# Recognition of the archaeal SRP19 protein by a helical minibinder

The target is the signal recognition particle 19 kDa protein (SRP19) from Sulfolobaceae, an RNA-binding component of the particle that guides new proteins to the membrane. Its binding site spans helices and neighbouring loops, where aromatic and aliphatic side chains lie among lysines and arginines. The binder is a helical protein of 83 residues.

Target sequence: MTNRDYQGKKISIWLAYFNAESRKKGRKFRKTRLSTEDIMSAANALGLEPEFFDKIHPASRIKGVIMVKKLGTKYATIRKIMEYINSKSKKNVTV

Starting binder sequence: SGESEEEMIEFIIVLMTLAEEIIKVKPLSDESIDRIMFLLALKFTKKDVKRYSEEIIRIVAENDSLEEILRELEKLAEEVDAQ

This is the structural model for those sequences.
């Protein structure tokens, strides 16, 4: 739980969403971590005033939470951040 | 890091889109939705979430408690894995 609630204007984005390892039939589904810096940078570019805290997600025990201003619902906000990162990663295919 | 980063981003977009749909049918707390999304991230591929999205929504809508929802989603994951 965040101790610095911003009047319900900020939502928590747990790094567990990005860094959880999936196992299916003994295979690892994802091992690649999305960088905290990429998430922070994207949220900043969107004007969401991100703050990072070194807290442990209760269910996953994965460290890290980023508090951002909400754009609509929590899930719409996370989606927009991901879409921003995705658009940037597809931008420069040369050099 | 590298070739799966784009796949992870796309998977998270799929999950968040599904969460937005779930909220439309059932007013669950953010904590409950977080637990559901985390289980889907652990137990399903992106392809399976897309393919079974209607069944996932039905399971959420038809079960009264979070624990029942999570149990039914685990059963679905096992059935999908058996194919």
């Amino acid at each position: 739980m965040t101790n610095r609630d911003y009047q319900g204007k900020k939502i928590s984005i747990w790094l567990a969403y990005f860094n959880a390892e999936s196992r299916k039939k003994g295979r690892k589904f994802r091992k690649t971590r999305l960088s905290t810096e990429d998430i922070m940078s994207a949220a900043n570019a969107l004007g969401l005033e991100p703050e990072f805290f070194d807290k442990i997600h209760p269910a996953s025990r994965i460290k890290g939470v980023i508090m951002v201003k909400k754009l609509g619902t929590k899930y719409a906000t996370i989606r927009k951040i991901m879409e921003y990162i995705n658009s940037k990663s597809k931008k420069n295919v040369t050099v | 890091s590298g070739e799966s980063e784009e796949e992870m981003i796309e998977f998270i977009i799929v999950l968040m889109t599904l969460a937005e749909e779930i909220i439309k049918v059932k007013p669950l707390s953010d904590e409950s939705i977080d637990r559901i999304m985390f289980l889907l991230a652990l137990k399903f591929t992106k392809k399976d979430v897309k393919r079974y999205s209607e069944e996932i929504i039905r399971i959420v809508a038809e079960n009264d408690s979070l624990e029942e929802i999570l149990r039914e989603l685990e059963k679905l994951a096992e059935e999908v894995d058996a194919q």

Every structure and outcome described here is a computational prediction rather than a measurement. Each design makes two mutations in the binder and is compared with the running best, initially the starting sequence. Because the mutations come in pairs, their separate roles can only be inferred.

## The target helix around Tyr75 and its surroundings

The first design, Ile13Leu with Asp30His, underperforms badly in silico. In helix 1 of the starting binder, Ile13 rests against target Arg79, Met82 and Glu83. In helix 2, Asp30 lies against target Lys74 and hydrogen-bonds to Tyr75. The variant cannot be placed reliably on the target. Leucine branches differently and histidine removes a negative charge beside a lysine, so either could be responsible.

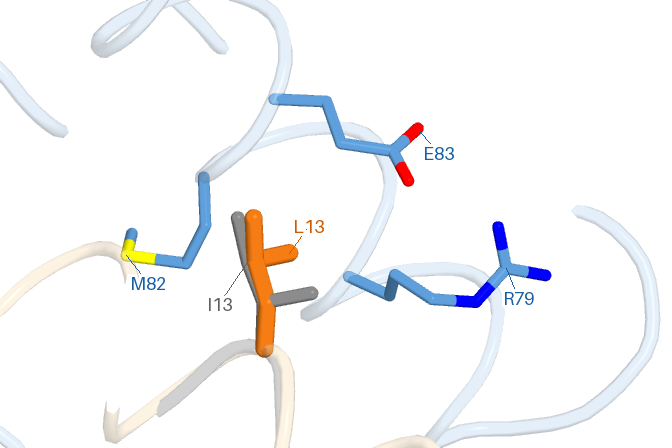
Ile13Leu, overlaid on the earlier pose beside target Arg79, Met82 and Glu83, with the old side chain gray, the new one orange and target residues blue. Only one of the repeated predictions is pictured each time, with dashes for its possible hydrogen bonds; the description keeps to bonds found in a majority of the models.

Ala19His with Asp34Glu is predicted to be very harmful. Binder Ala19 sits against target Tyr75, while Asp34 hydrogen-bonds to target Tyr17 and forms a salt bridge with Lys74. No dependable binding mode remains. Histidine may crowd the tyrosine, and glutamate, though still acidic, may reach too far for aspartate's partners.

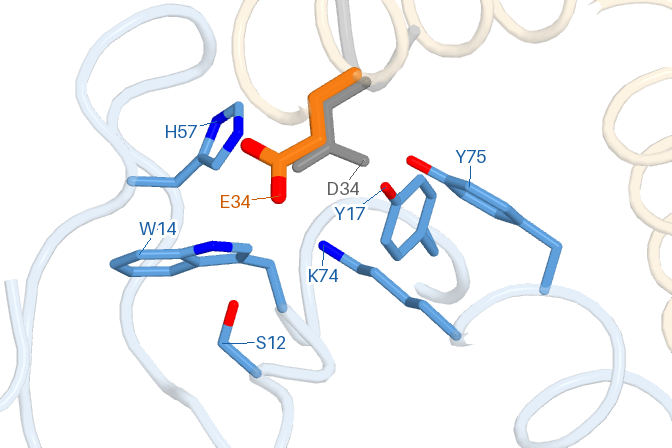
Asp34Glu, overlaid on the earlier pose near target Tyr17, His57 and Lys74.

Glu6Tyr with Leu42Asn is predicted to be harmless, though no improvement. Binder position 6 trades a salt bridge with target Lys90 for a glancing contact with Asn86. Position 42 loses its backbone hydrogen bond to target Ser22 and only brushes the loop from Ala20 to Lys24. Neither original interaction appears essential.

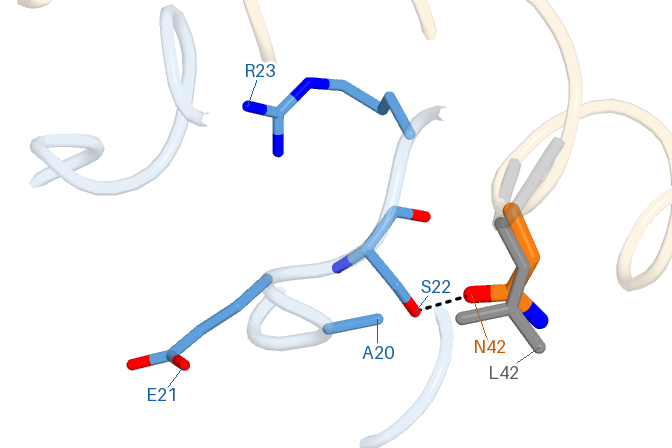
Leu42Asn beside target Ala20, Glu21, Ser22 and Arg23.

The design carrying Asp34Ala and Val80Ala falls far below the running best in silico. Alanine cannot supply Asp34's bonds to target Tyr17 and Lys74, and the complex becomes uncertain. Val80, in binder helix 4, has no steady target contact, which makes the aspartate the likelier cause, although an effect on the binder's fold is possible.

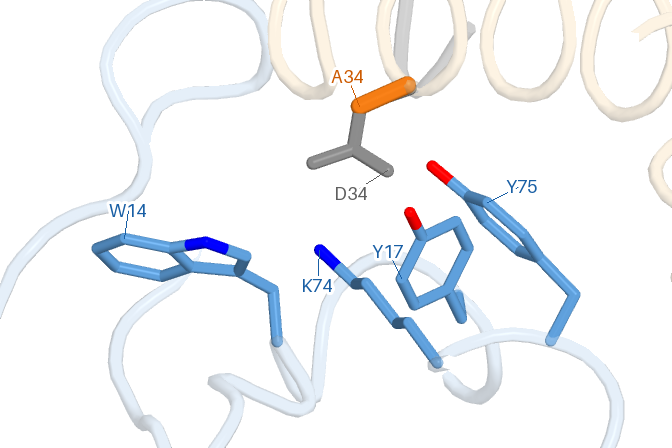
Asp34Ala, overlaid on the earlier pose near target Trp14, Tyr17, Lys74 and Tyr75.

For Ile13Arg with Ile23Tyr, the prediction is severe harm. Binder Ile13 normally meets target Arg79, Met82 and Glu83, and Ile23 leans on target Tyr75. The new arrangement is unresolved. Arginine would bring positive charge close to Arg79, and tyrosine may be too bulky for Ile23's place.

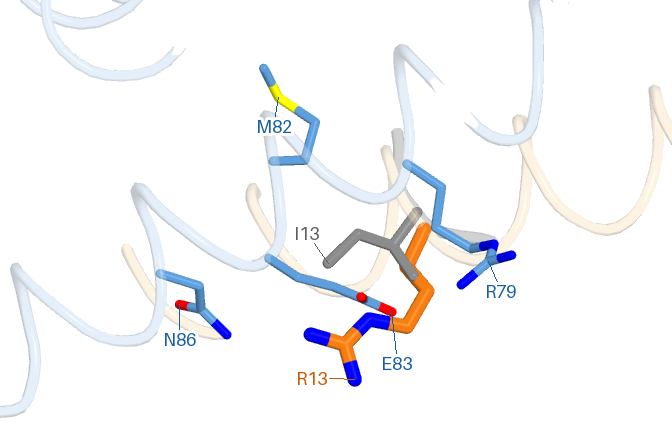
Ile13Arg, overlaid on the earlier pose beside target Arg79, Met82, Glu83 and Asn86.

## The surface around target Tyr17 and Phe18

Met37Gly with Leu42Phe underperforms in silico. Binder position 37 loses its light touch on target Tyr17. Phe42 settles against target Ala20 in place of the backbone hydrogen bond to Ser22, and binder Asp30 loses its backbone hydrogen bond to target Tyr75. Glycine's flexibility may loosen helix 2 by more than the new ring can offset.

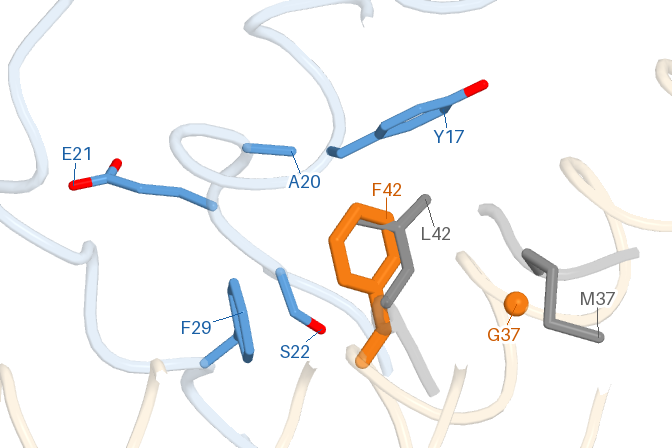
Leu42Phe and Met37Gly near target Tyr17, Ala20, Ser22 and Phe29.

Combining Glu10Pro and Ile12Val is predicted to be highly harmful. Binder Glu10 only grazes target Asn86 and Lys90, whereas Ile12 fits against target Phe18 and Met82. The variant finds no convincing position. Proline lacks the amide hydrogen that a helix needs and may distort helix 1, while the shorter valine may leave a hydrophobic gap.

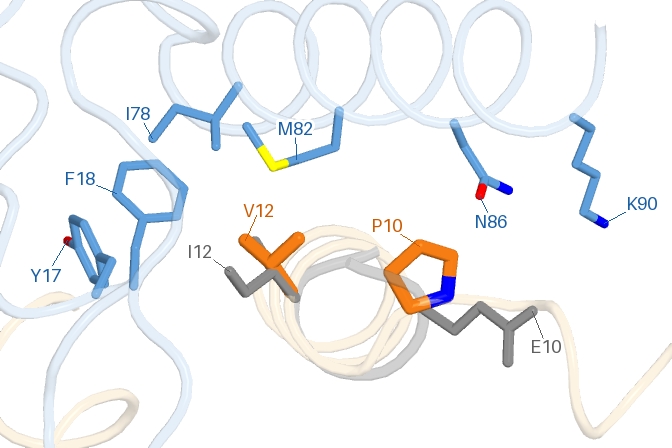
Ile12Val and Glu10Pro, overlaid on the earlier pose near target Phe18, Met82, Asn86 and Lys90.

## Binder helices 1 and 2 across the site

Glu20Asp with Ala41Lys underperforms by a wide margin in silico. Binder Glu20 lies along target Tyr75 and Ala76 and forms a salt bridge with Arg79, while Ala41 has no steady contact. The variant's placement is unreliable. Aspartate may be too short to preserve Glu20's interactions, and lysine adds positive charge opposite an already basic surface.

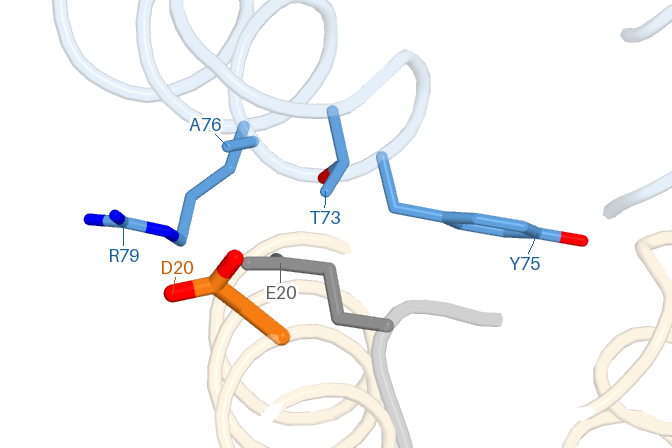
Glu20Asp near target Thr73, Tyr75, Ala76 and Arg79.

Pro27Asn with Ala41Ile is predicted to be helpful, and the design becomes the running best. Binder position 27, in a loop, stays clear of the target, but Ile41 now reaches target Tyr17. Binder Phe38 gains contact with target His57 and Ala59, and Glu20 hydrogen-bonds to the backbone of target Ala76, although Asp30 loses its backbone bond to Tyr75. Isoleucine plausibly covers aromatic surface that alanine leaves open. The loop mutation may also contribute indirectly.

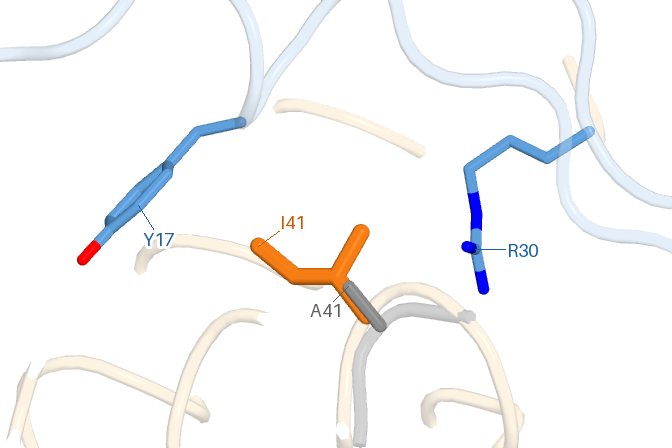
Ala41Ile beside target Tyr17 and Arg30.

Asp30Leu with Asp48Thr is predicted to do great harm. Binder Asp30 hydrogen-bonds to target Tyr75, and Asp48, in helix 3, forms a salt bridge with target Lys24. With both carboxylates removed, no credible complex emerges. Their polar bonds, or their general attraction to a basic target, may be what is missed.

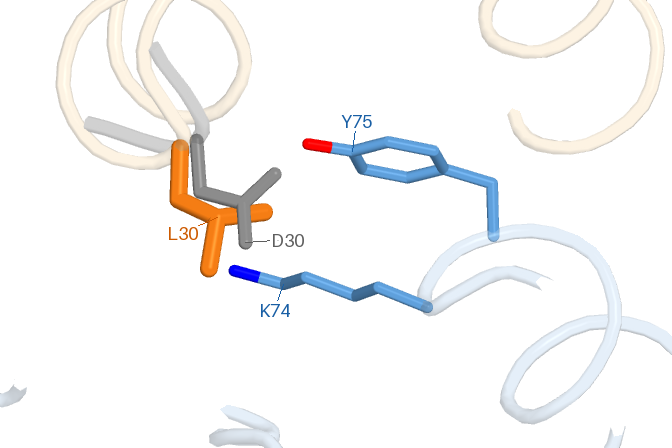
Asp30Leu, overlaid on the earlier pose beside target Lys74 and Tyr75.

## The region of target Ala76 and Arg79

Glu20Gly with Ala82Met underperforms heavily in silico. Glycine has no side chain to maintain binder Glu20's contacts with target Tyr75, Ala76 and Arg79, and it tends to weaken helices. Binder Ala82 only skims target Lys25. The variant's orientation is uncertain, and the loss of glutamate is the more obvious suspect.

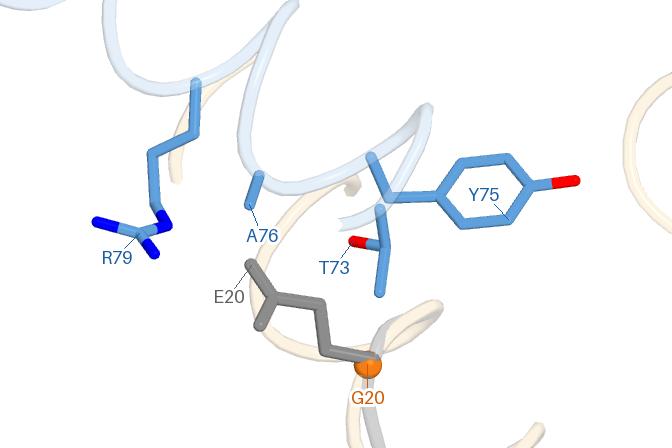
Glu20Gly, overlaid on the earlier pose near target Tyr75, Ala76 and Arg79.

Large harm is predicted for Glu20Tyr with Leu42Asn. Binder Tyr20 rests on target Thr73, giving up glutamate's packing, hydrogen bond and salt bridge. Asn42, replacing a loosely touching leucine, makes a backbone hydrogen bond with target Arg23. Elsewhere, binder Asp81 gains a salt bridge with Arg23 and Ile12 meets target Tyr17, but Asp48 loses its bridge to target Lys24. Since Leu42Asn is tolerated in an earlier design, position 20 probably accounts for the decline.

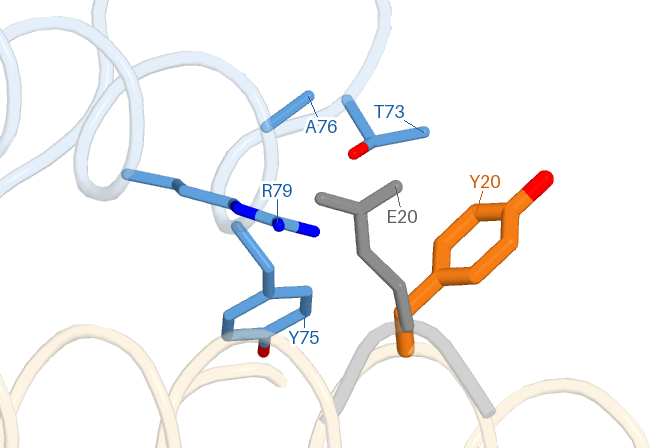
Glu20Tyr near target Thr73, Tyr75, Ala76 and Arg79.

The pair Glu20Arg and Ile23Val strongly underperforms in silico and yields no trustworthy arrangement. Arginine puts a positive charge where binder Glu20 pairs with target Arg79, while valine shortens a side chain lying on target Thr73 and Tyr75. Together with the aspartate, glycine and tyrosine variants, this suggests that position 20 needs both glutamate's charge and its length.

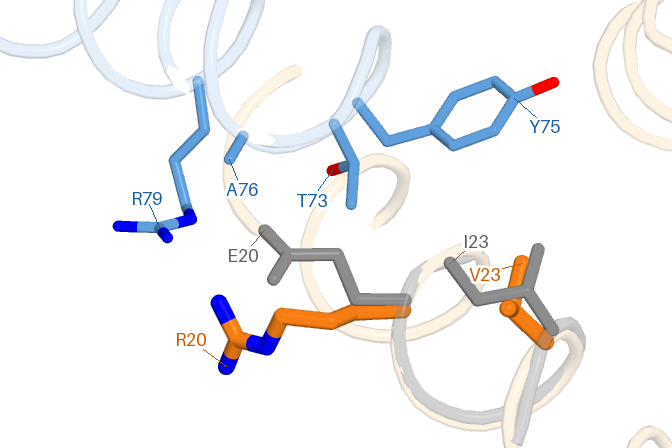
Glu20Arg and Ile23Val, overlaid on the earlier pose near target Thr73, Tyr75, Ala76 and Arg79.

## Target Leu34, Asn86 and the Arg23 loop

Ile9Thr with Lys43Tyr outperforms the running best in silico and replaces it. Binder Thr9 keeps isoleucine's contacts with target Leu34, Met82 and Ile85, and hydrogen-bonds to Asn86. Its methyl and hydroxyl groups seem suited to this border between nonpolar and polar surface. Binder Lys43 hardly meets target Lys24, whereas Tyr43 lies against target Arg23 and hydrogen-bonds to it, also removing a positive charge beside a basic loop. Binder Leu42 gains a backbone hydrogen bond with Lys24 and Glu5 reaches target Ile85, while Phe38 leaves target Ala59. Either mutation, or both, could supply the benefit.

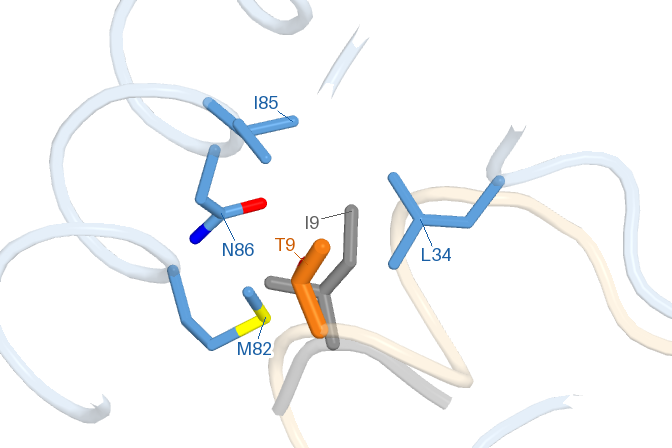
Ile9Thr among target Leu34, Met82, Ile85 and Asn86.

Glu5Pro with Glu10Gln makes essentially no predicted difference, and the running best stands. Binder Glu5 touches target Leu34 and Ile85 but sits near the like-charged Asp38. Pro5 avoids that repulsion and contacts target Arg33 and Leu34, while Gln10 remains peripheral, near Asn86. Binder Glu6 gains a hydrogen bond to target Ser89 as Glu3 loses contact with target Arg30. These exchanges may cancel, and proline is generally easier to accommodate at a helix's start.

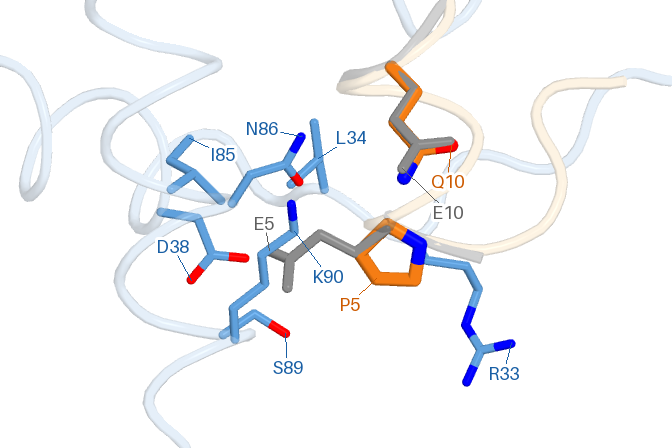
Glu5Pro and Glu10Gln near target Arg33, Leu34, Asp38 and Asn86.

## The aromatic contacts at target Tyr17 and Tyr75

Ile33Ser with Ile41Leu is predicted to be harmful. Binder Ser33 still touches target Tyr75 and adds a hydrogen bond, but offers less nonpolar surface. Leu41 retains contact with target Tyr17 without Ile41's backbone hydrogen bond to target Arg30. Binder Glu3, Glu5 and Thr9 lose packing against target Arg30, Ile85 and Leu34 respectively, although Thr9 gains packing on Asn86 and Ile12 on Tyr17. The new hydrogen bond apparently fails to repay the altered fit.

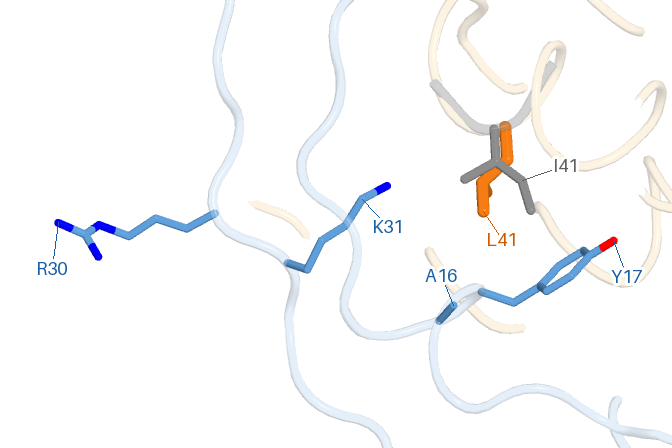
Ile41Leu near target Ala16, Tyr17, Arg30 and Lys31.

Ile13Asn with Asp34Phe underperforms drastically in silico, leaving the binding mode undefined. Asparagine puts a polar amide where binder Ile13 meets target Arg79, Met82 and Glu83. Phenylalanine cannot reproduce the hydrogen bonds that Asp34 makes to target Tyr17 and His57 in the running best. Each position has now fared poorly with three replacements, though always alongside another mutation.

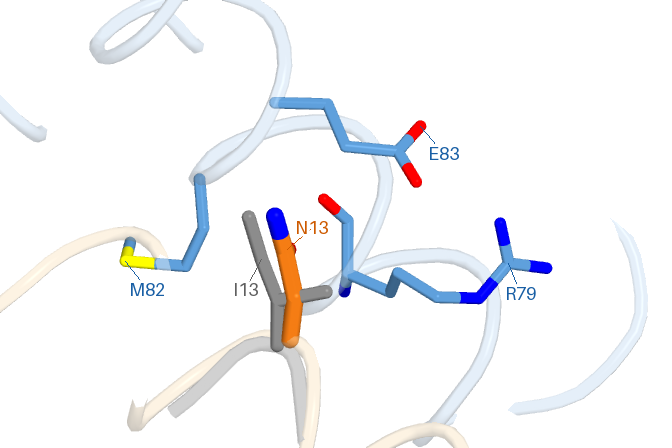
Ile13Asn, overlaid on the earlier pose beside target Arg79, Met82 and Glu83.

## The interface as a whole

The best design overall carries Pro27Asn and Ala41Ile together with Ile9Thr and Lys43Tyr. It far outperforms the starting binder in silico, and its interface is predicted with confidence.

Final binder sequence: SGESEEEMTEFIIVLMTLAEEIIKVKNLSDESIDRIMFLLILYFTKKDVKRYSEEIIRIVAENDSLEEILRELEKLAEEVDAQ

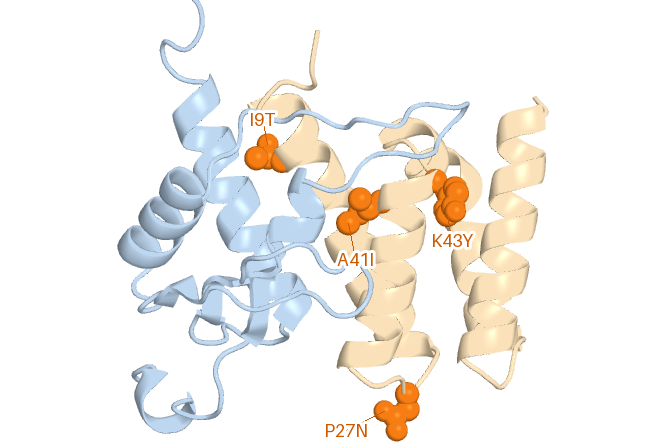
The final complex, with the target pale blue, the binder pale orange and side chains that differ from the start shown as orange spheres.

The predictions favor a nonpolar face on binder helix 1, with Met8, Ile12, Ile13 and Met16 covering target Phe18, Ile78, Met82 and the aliphatic part of Arg79. Target Tyr75 is best surrounded by small Ala19 and hydrophobic Ile23 and Ile33, and target Tyr17 by Met37, Phe38 and Ile41. Several of these binder residues, namely Met8, Met16 and Phe38, are supported by their modelled contacts alone.

Around that core, the predictions favor acids of particular lengths: binder Glu20 for target Arg79, Asp30 for Tyr75, and Asp34 for Tyr17 and His57, with Asp48 and Asp81 facing Lys24. At the margins they favor side chains that both pack and hydrogen-bond, such as binder Thr9 at target Asn86 and Tyr43 at Arg23. Binder positions 5 and 6 appear more forgiving.

The modelled outcomes argue against adding positive charge opposite this basic site, removing the interface acids, or placing glycine or proline well inside the contact helices. Even conservative replacements at binder positions 12, 13, 20, 23 and 34 occur only in designs that fare much worse, so the predictions favor keeping those side chains and adding contacts around them.